Designing a nanobody against ureidoglycolate hydrolase

The target is ureidoglycolate hydrolase from a marine metagenome, possibly just one domain of it: MSIFSAKKRKFPMNIKMMEKHPLGSQAFVPMSETKFFVFVAPKGKKPNTKKIESFIVPKQTGINYKPGIWHFPLISTKNMNFLVIDRKGIGNNLVIHNFKNEKISLKYK

The starting nanobody, numbered sequentially rather than by an antibody scheme, is: QVQLVESGGGLVQAGGSLRLSCAASGINEGFALMGWYRQAPGKERELVAGIILGNGRTYYADSVKGRFTISRDNAKNTVYLQMNSLKPEDTAVYYCAAVYDGDHLKFYWGQGTQVTVSS

Modelled complex:
Amino acid sequence: MSIFSAKKRKFPMNIKMMEKHPLGSQAFVPMSETKFFVFVAPKGKKPNTKKIESFIVPKQTGINYKPGIWHFPLISTKNMNFLVIDRKGIGNNLVIHNFKNEKISLKYK
Amino acid sequence: QVQLVESGGGLVQAGGSLRLSCAASGINEGFALMGWYRQAPGKERELVAGIILGNGRTYYADSVKGRFTISRDNAKNTVYLQMNSLKPEDTAVYYCAAVYDGDHLKFYWGQGTQVTVSS
């Protein structure tokens, strides 16, 4: 159980990586009422950047990343903290894909 | 149907103690966390303390750590917040929350109980 600190960001936003947790789910419980943004891509060896989906999560709602879903770390409209509840699995539960020569821009809907 | 009913709020002098209770019904295996949020006038609702239902681990905000204790009575399906060494800054409406782990994390709230700490 840990704390994740999301920082205020502006769109459009260039990203250089996405991550996944292949062995267990990870739930993010907001510690405040701020809206936040979720960016995900389908399961796979690499994130399919043409299938990145974005969501605005309303206040008083949290997110649970299912195993293997590619995501970018949570982004918020102002600094906010999340209580992180990890569901355990054996082995390395963090996989990072770094974009080498691709320019990936996250846009708010 | 989920129902959360808070009690135990009131007026207390600084340095004093209060114990909040949250009587819960409708809590099943799909719930990940129960806890207490508070909202002071003009401020956002913030997490104060939580208990993970699957393993009993607890969380406390830095502002209350060492002063507040969350506990759960599974037989009565009740969550408690023991608040010691109260400060005027703890004045707020305290809300019991239960968090369901479905397609997303959905919050269920009680109506709140007022805690007022006088100097």

All structures and effects on binding here are computed rather than measured, so they may be mistaken.

Each trial mutates the template, the best design so far. The binder's Leu33, in CDR1, rests against the target's Ile85, so what does Leu33Met do? Predicted binding is essentially unchanged, and the template stays as it is. Methionine touches the target's Val29 instead, apparently trading one hydrophobic contact for another of similar worth.

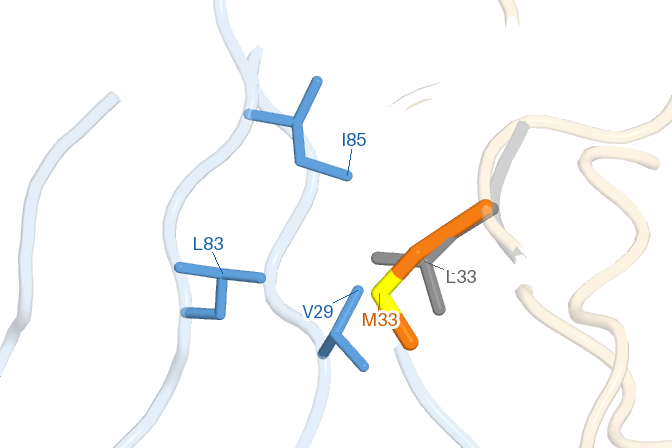
Leu33Met is shown with the target's Val29, Leu83 and Ile85, with the old side chain gray, the new one orange and target residues blue. Each close-up shows one of several predicted models, with close polar atoms joined by dashes; a bond that most other predictions lack is treated as absent in the text.

What about Val99Ile with Asp103Thr, at two CDR3 positions that have no steady hold on the target? The pair is predicted to diminish binding and is dropped. Ile99 only grazes the target's Val29, Thr103 finds no lasting partner, and the binder's Phe107 loses its own contact with Val29. The loop may have shifted, though either mutation could be responsible.

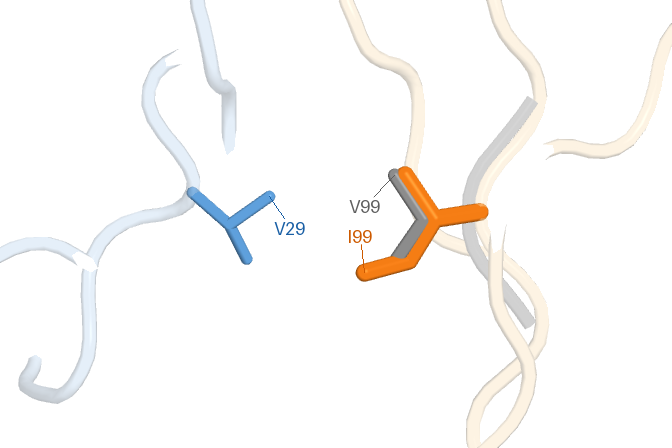
Val99Ile is shown with the target's Val29.

Leu105, also in CDR3, lies against the target's Ala27, Val29, Gly62 and Ile63, and its backbone hydrogen-bonds to that of Gly62. How does Leu105Tyr fare? It is predicted to diminish binding sharply, leaving the template unchanged. No reliable bound arrangement emerges. A long, rigid ring with a polar tip probably fits poorly where the two backbones come so close.

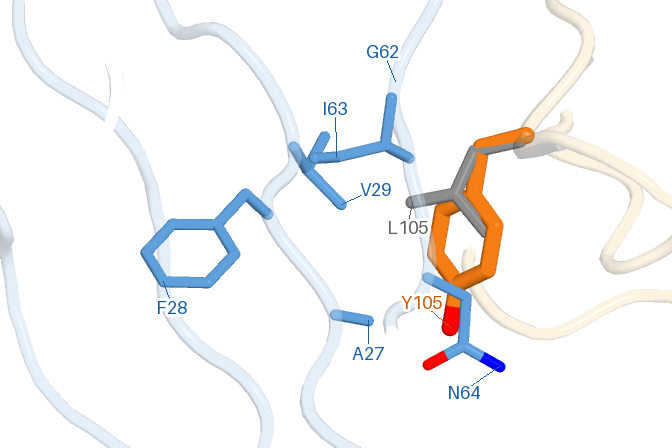
Leu105Tyr is shown with the target's Ala27 to Val29 and Gly62 to Asn64.

What if Leu105Tyr is combined with Leu33Arg, which replaces the leucine touching the target's Ile85? This too is predicted to diminish binding severely and is discarded. The binder's placement is again uncertain. Since tyrosine alone has that effect, the trial says little about arginine.

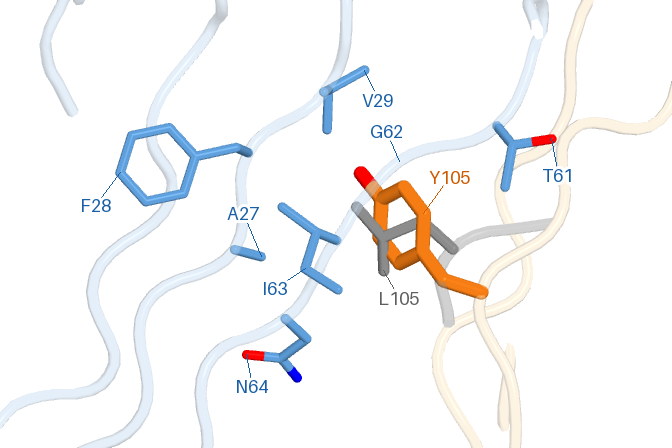
Leu105Tyr, with the variant laid onto the earlier design's pose, is shown with the target's Ala27 to Val29 and Thr61 to Asn64.

The binder's Asp101, in CDR3, forms a hydrogen bond with the target's Asn64 and a salt bridge with its Arg87. What follows from Asp101Met? The swap is predicted to diminish binding, so aspartate stays. Methionine reaches the target's Ala27 but replaces neither polar interaction, and the binder's Trp109 loses a hydrogen bond to the target's Gln60. One small hydrophobic contact seems poor compensation.

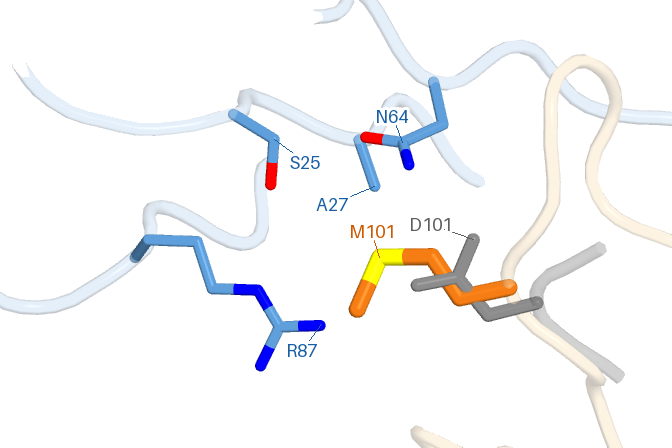
Asp101Met is shown with the target's Ser25, Ala27, Asn64 and Arg87.

In CDR2, Tyr59 covers the target's Met1, Ile3, Met31 and Leu83. What does Tyr59Arg do there? Arginine is predicted to diminish binding and is not kept. It holds on to three of those neighbors but loses Met31. This hydrophobic cluster probably suits a broad ring better than a flexible, charged chain.

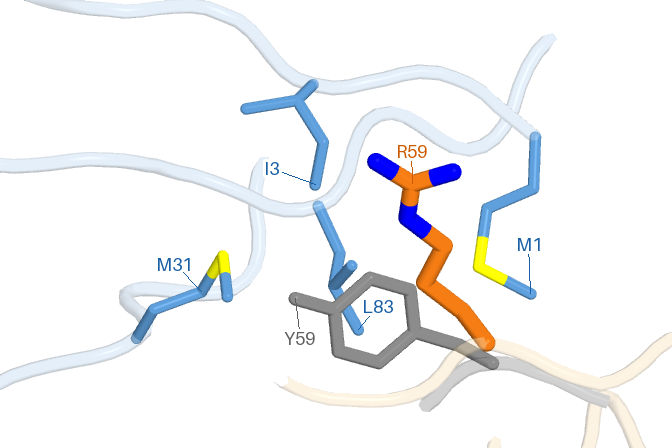
Tyr59Arg is shown with the target's Met1, Ile3, Met31 and Leu83.

Phe107, in CDR3, sits against the target's Val29, Pro30, Gln60 and Thr61. What happens when Phe107Leu joins Tyr59Lys, at the tyrosine on that hydrophobic cluster? Together they are predicted to diminish binding greatly, and both are set aside. The complex cannot be modelled with confidence. Removing two aromatic rings may cost too much packing, but this trial cannot divide the blame.

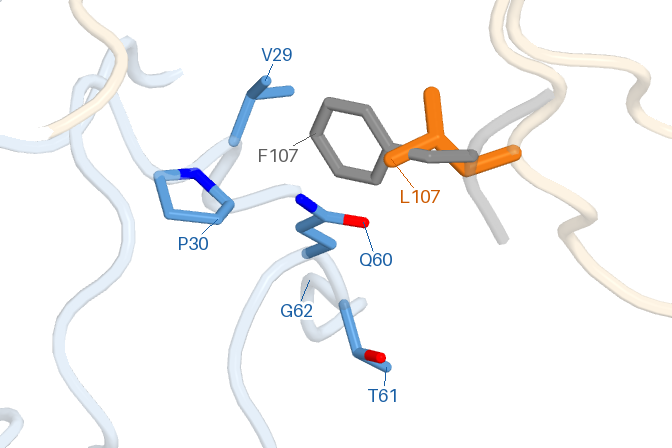
Phe107Leu, with the variant laid onto the earlier design's pose, is shown with the target's Val29, Pro30, Gln60, Thr61 and Gly62.

Arg57, in CDR2, just brushes the target's Met1, while Leu105 nestles by its Val29 and Ile63. How do Arg57Trp and Leu105Asn fare together? The combination is predicted to diminish binding steeply, so the template stands. There is no dependable structure to inspect. A polar amide may be a poor substitute for leucine on that surface, though the bulky tryptophan could also contribute.

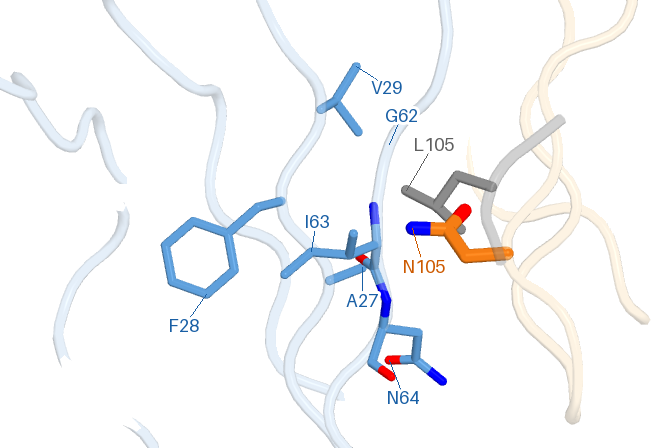
Leu105Asn is shown with the target's Ala27 to Val29 and Gly62 to Asn64.

What about Leu105Phe, at the same leucine that pairs its backbone with the target's Gly62? It is predicted to diminish binding, though less than tyrosine, and leucine is retained. The ring touches the target's Val29, Gly62 and Ile63, but the Ala27 contact and the backbone hydrogen bond disappear, as does the bond from the binder's Trp109 to Gln60. Small gains at the target's Glu33 do not appear to compensate. Shape evidently matters here as well as hydrophobicity.

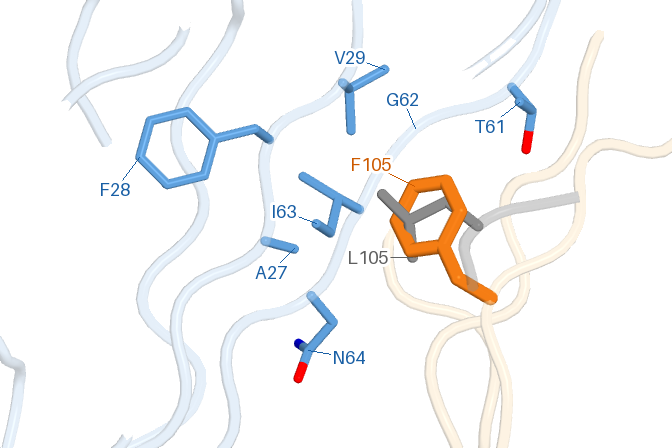
Leu105Phe is shown with the target's Ala27 to Val29 and Thr61 to Asn64.

What do Asp101Asn and Leu105Trp do, altering both the partner of the target's Asn64 and Arg87 and the leucine beside its Gly62? They are predicted to diminish binding drastically, and neither is adopted. No trustworthy pose is found. Tryptophan may crowd the site, and neutral asparagine cannot form a salt bridge, but their effects cannot be separated.

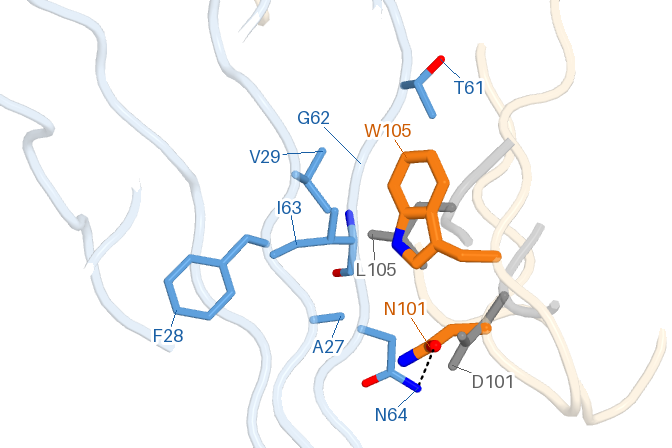
Leu105Trp and Asp101Asn are shown with the target's Ala27 to Val29 and Thr61 to Asn64.

Asn55, in CDR2, has no steady target contact, and His104, in CDR3, leans on the target's Thr61. What comes of Asn55Asp with His104Leu? This pair is predicted to boost binding, and the variant becomes the template. Leu104 keeps the Thr61 contact, and Asp55 now meets the target's Lys88. The binder's Arg57 also reaches Lys88 and hydrogen-bonds to the backbone of the target's Asp86. In CDR3, Asp101 packs against the target's Asn64, while Leu105 lets go of Ala27. A negative charge near lysine and a nonpolar side chain against threonine's methyl group are both plausible benefits, but neither is tested alone.

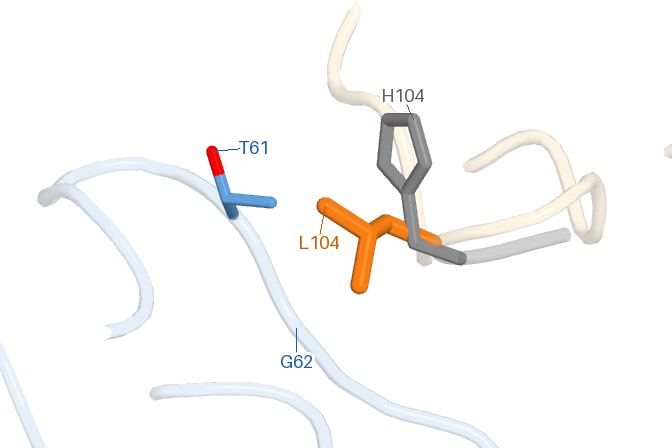
His104Leu is shown with the target's Thr61 and Gly62.

In this template, Ile52 of CDR2 touches the target's Met1 and Ile85, and Leu105 touches its Val29 and Gly62 through Asn64. How does Ile52Phe with Leu105Phe fare? The two rings are predicted to diminish binding markedly and are rejected. The binder has no convincing placement. Phe105 was already unfavorable in the earlier template, and extra bulk at position 52 may add to the strain.

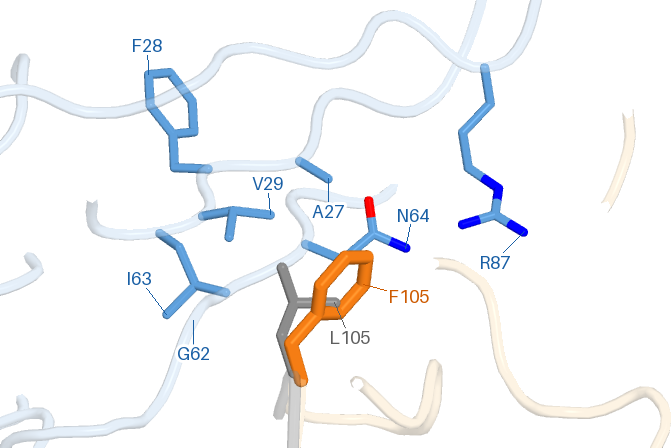
Leu105Phe is shown with the target's Ala27 to Val29, Gly62 to Asn64 and Arg87.

What does Phe107Met do to the ring's seat on the target's Val29, Pro30, Gln60 and Thr61? Methionine is predicted to diminish binding, so phenylalanine remains. The new side chain misses Val29, and the binder's Leu105 also leaves Val29 while regaining Ala27. The binder's Glu44 loses a hydrogen bond to the target's Glu33, and Asp101 no longer packs against Asn64. The ring seems to help hold CDR3 over Val29.

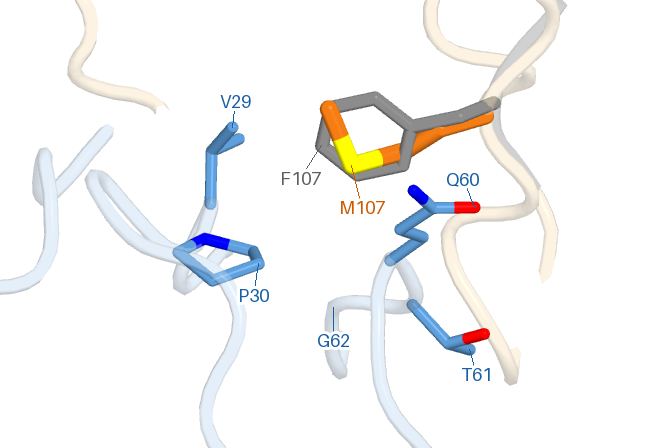
Phe107Met is shown with the target's Val29, Pro30, Gln60, Thr61 and Gly62.

And what of Phe107Leu on its own, among those same target neighbors? It is predicted to diminish binding strongly and is not carried forward. Positions 107 and 105 again both lose Val29. There are gains, including a backbone hydrogen bond from Leu107 to the target's Gln60 and contact between the binder's Val99 and Val29, yet they do not seem to replace the ring. The contacts leave unexplained why leucine does worse than methionine.

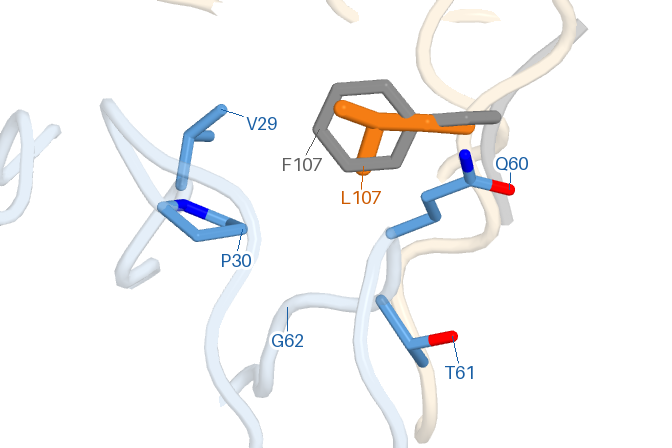
Phe107Leu is shown with the target's Val29, Pro30, Gln60, Thr61 and Gly62.

Ala32, in CDR1, makes no steady contact with the target. What does Ala32Leu change? This mutation is predicted to boost binding and joins the template. Leucine reaches the target's Ile85, probably covering hydrophobic surface that alanine is too short to touch.

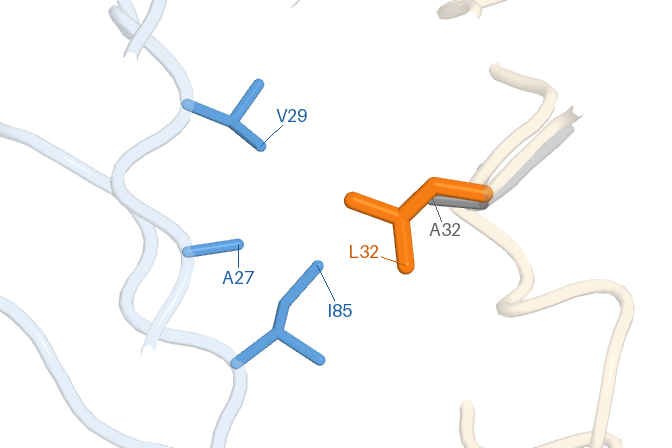
Ala32Leu is shown with the target's Ala27, Val29 and Ile85.

Next door, the binder's Leu33 now only skims the target's Leu83 and Ile85. How does Leu33Asn fare? Asparagine is predicted to diminish binding, and leucine stays. The amide lightly touches the target's Val29, Leu83 and Ile85, so the contacts alone explain little. Given that methionine was tolerated earlier, the likely cost is placing a polar group among nonpolar side chains.

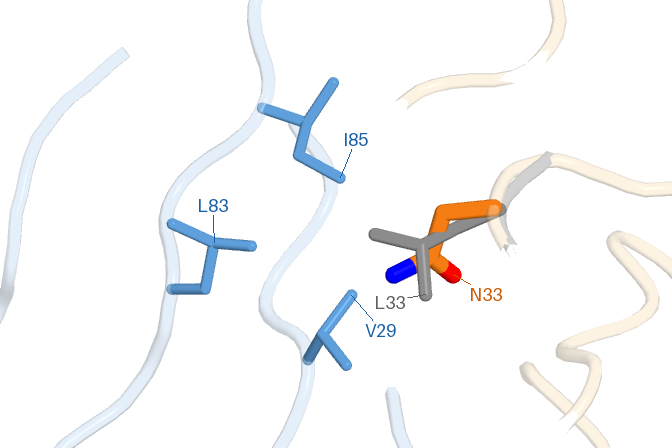
Leu33Asn is shown with the target's Val29, Leu83 and Ile85.

What happens with Ile52Ser and Leu105Gln, replacing the isoleucine on the target's Met1 and Ile85 and the leucine on its Val29 and Gly62 through Asn64? The pair is predicted to diminish binding heavily, and the template is kept. Ser52 hardly reaches its old partners. Gln105 retains the Gly62 backbone bond and adds hydrogen bonds to the backbone of the target's Phe28 and Ile63, but loses Val29 and Asn64. The binder's Leu32 and Leu33 gain some packing, while its Glu44 loses the bond to Glu33. The new contacts apparently cannot offset the lost hydrophobic packing, though each mutation's share is unknown.

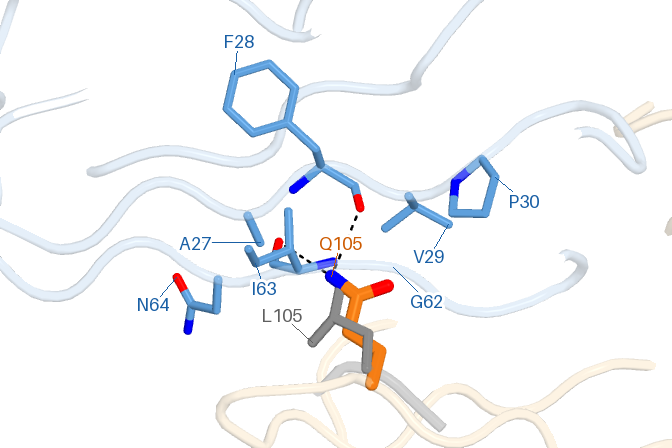
Leu105Gln is shown with the target's Ala27 to Pro30 and Gly62 to Asn64.

The best design overall carries Ala32Leu, Asn55Asp and His104Leu, has a confidently modelled interface, and is predicted to bind far better than the start: QVQLVESGGGLVQAGGSLRLSCAASGINEGFLLMGWYRQAPGKERELVAGIILGDGRTYYADSVKGRFTISRDNAKNTVYLQMNSLKPEDTAVYYCAAVYDGDLLKFYWGQGTQVTVSS

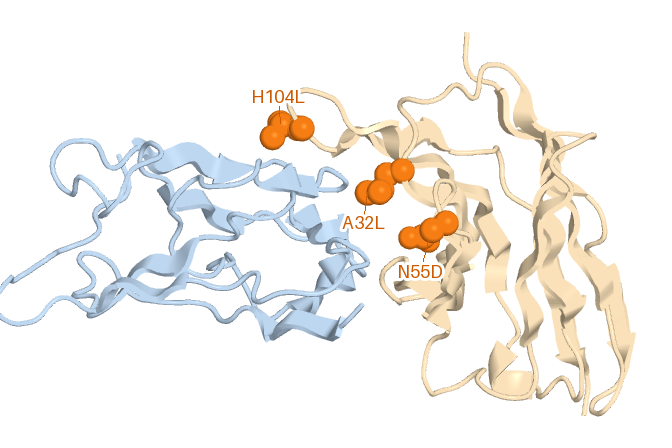
The whole final complex is shown with the target pale blue, the binder pale orange and the side chains that differ from the start as orange spheres.

For this target, the predictions favor well-fitted hydrophobic side chains supported by polar contacts. In CDR3, they favor Leu105, with its backbone paired to the target's Gly62, and the ring of Phe107 over the target's Val29 and Pro30. Asp101 supplies a hydrogen bond to the target's Asn64. The binder's Leu32 and Ile52 cover the target's Ile85, Tyr59 lies on its Ile3, Met31 and Leu83, and position 33 is best kept nonpolar. Asp55 and Leu104 are favored as a pair, although Asp55 shows no steady contact in the final model.

The binder's framework contributes too, although it is never mutated here. Tyr37 and Leu47 hydrogen-bond to the target's backbone at Pro30 and Met31, Glu44 and Arg45 form salt bridges with its Lys78 and Glu33 respectively, and Trp109 hydrogen-bonds to its Gln60.

The predictions argue against aromatic rings at binder position 105, replacing the ring at 107 with leucine or methionine, positive charge at 59, asparagine at 33 and methionine at 101. Polar side chains at 105 also look unfavorable, though they appear only alongside other mutations.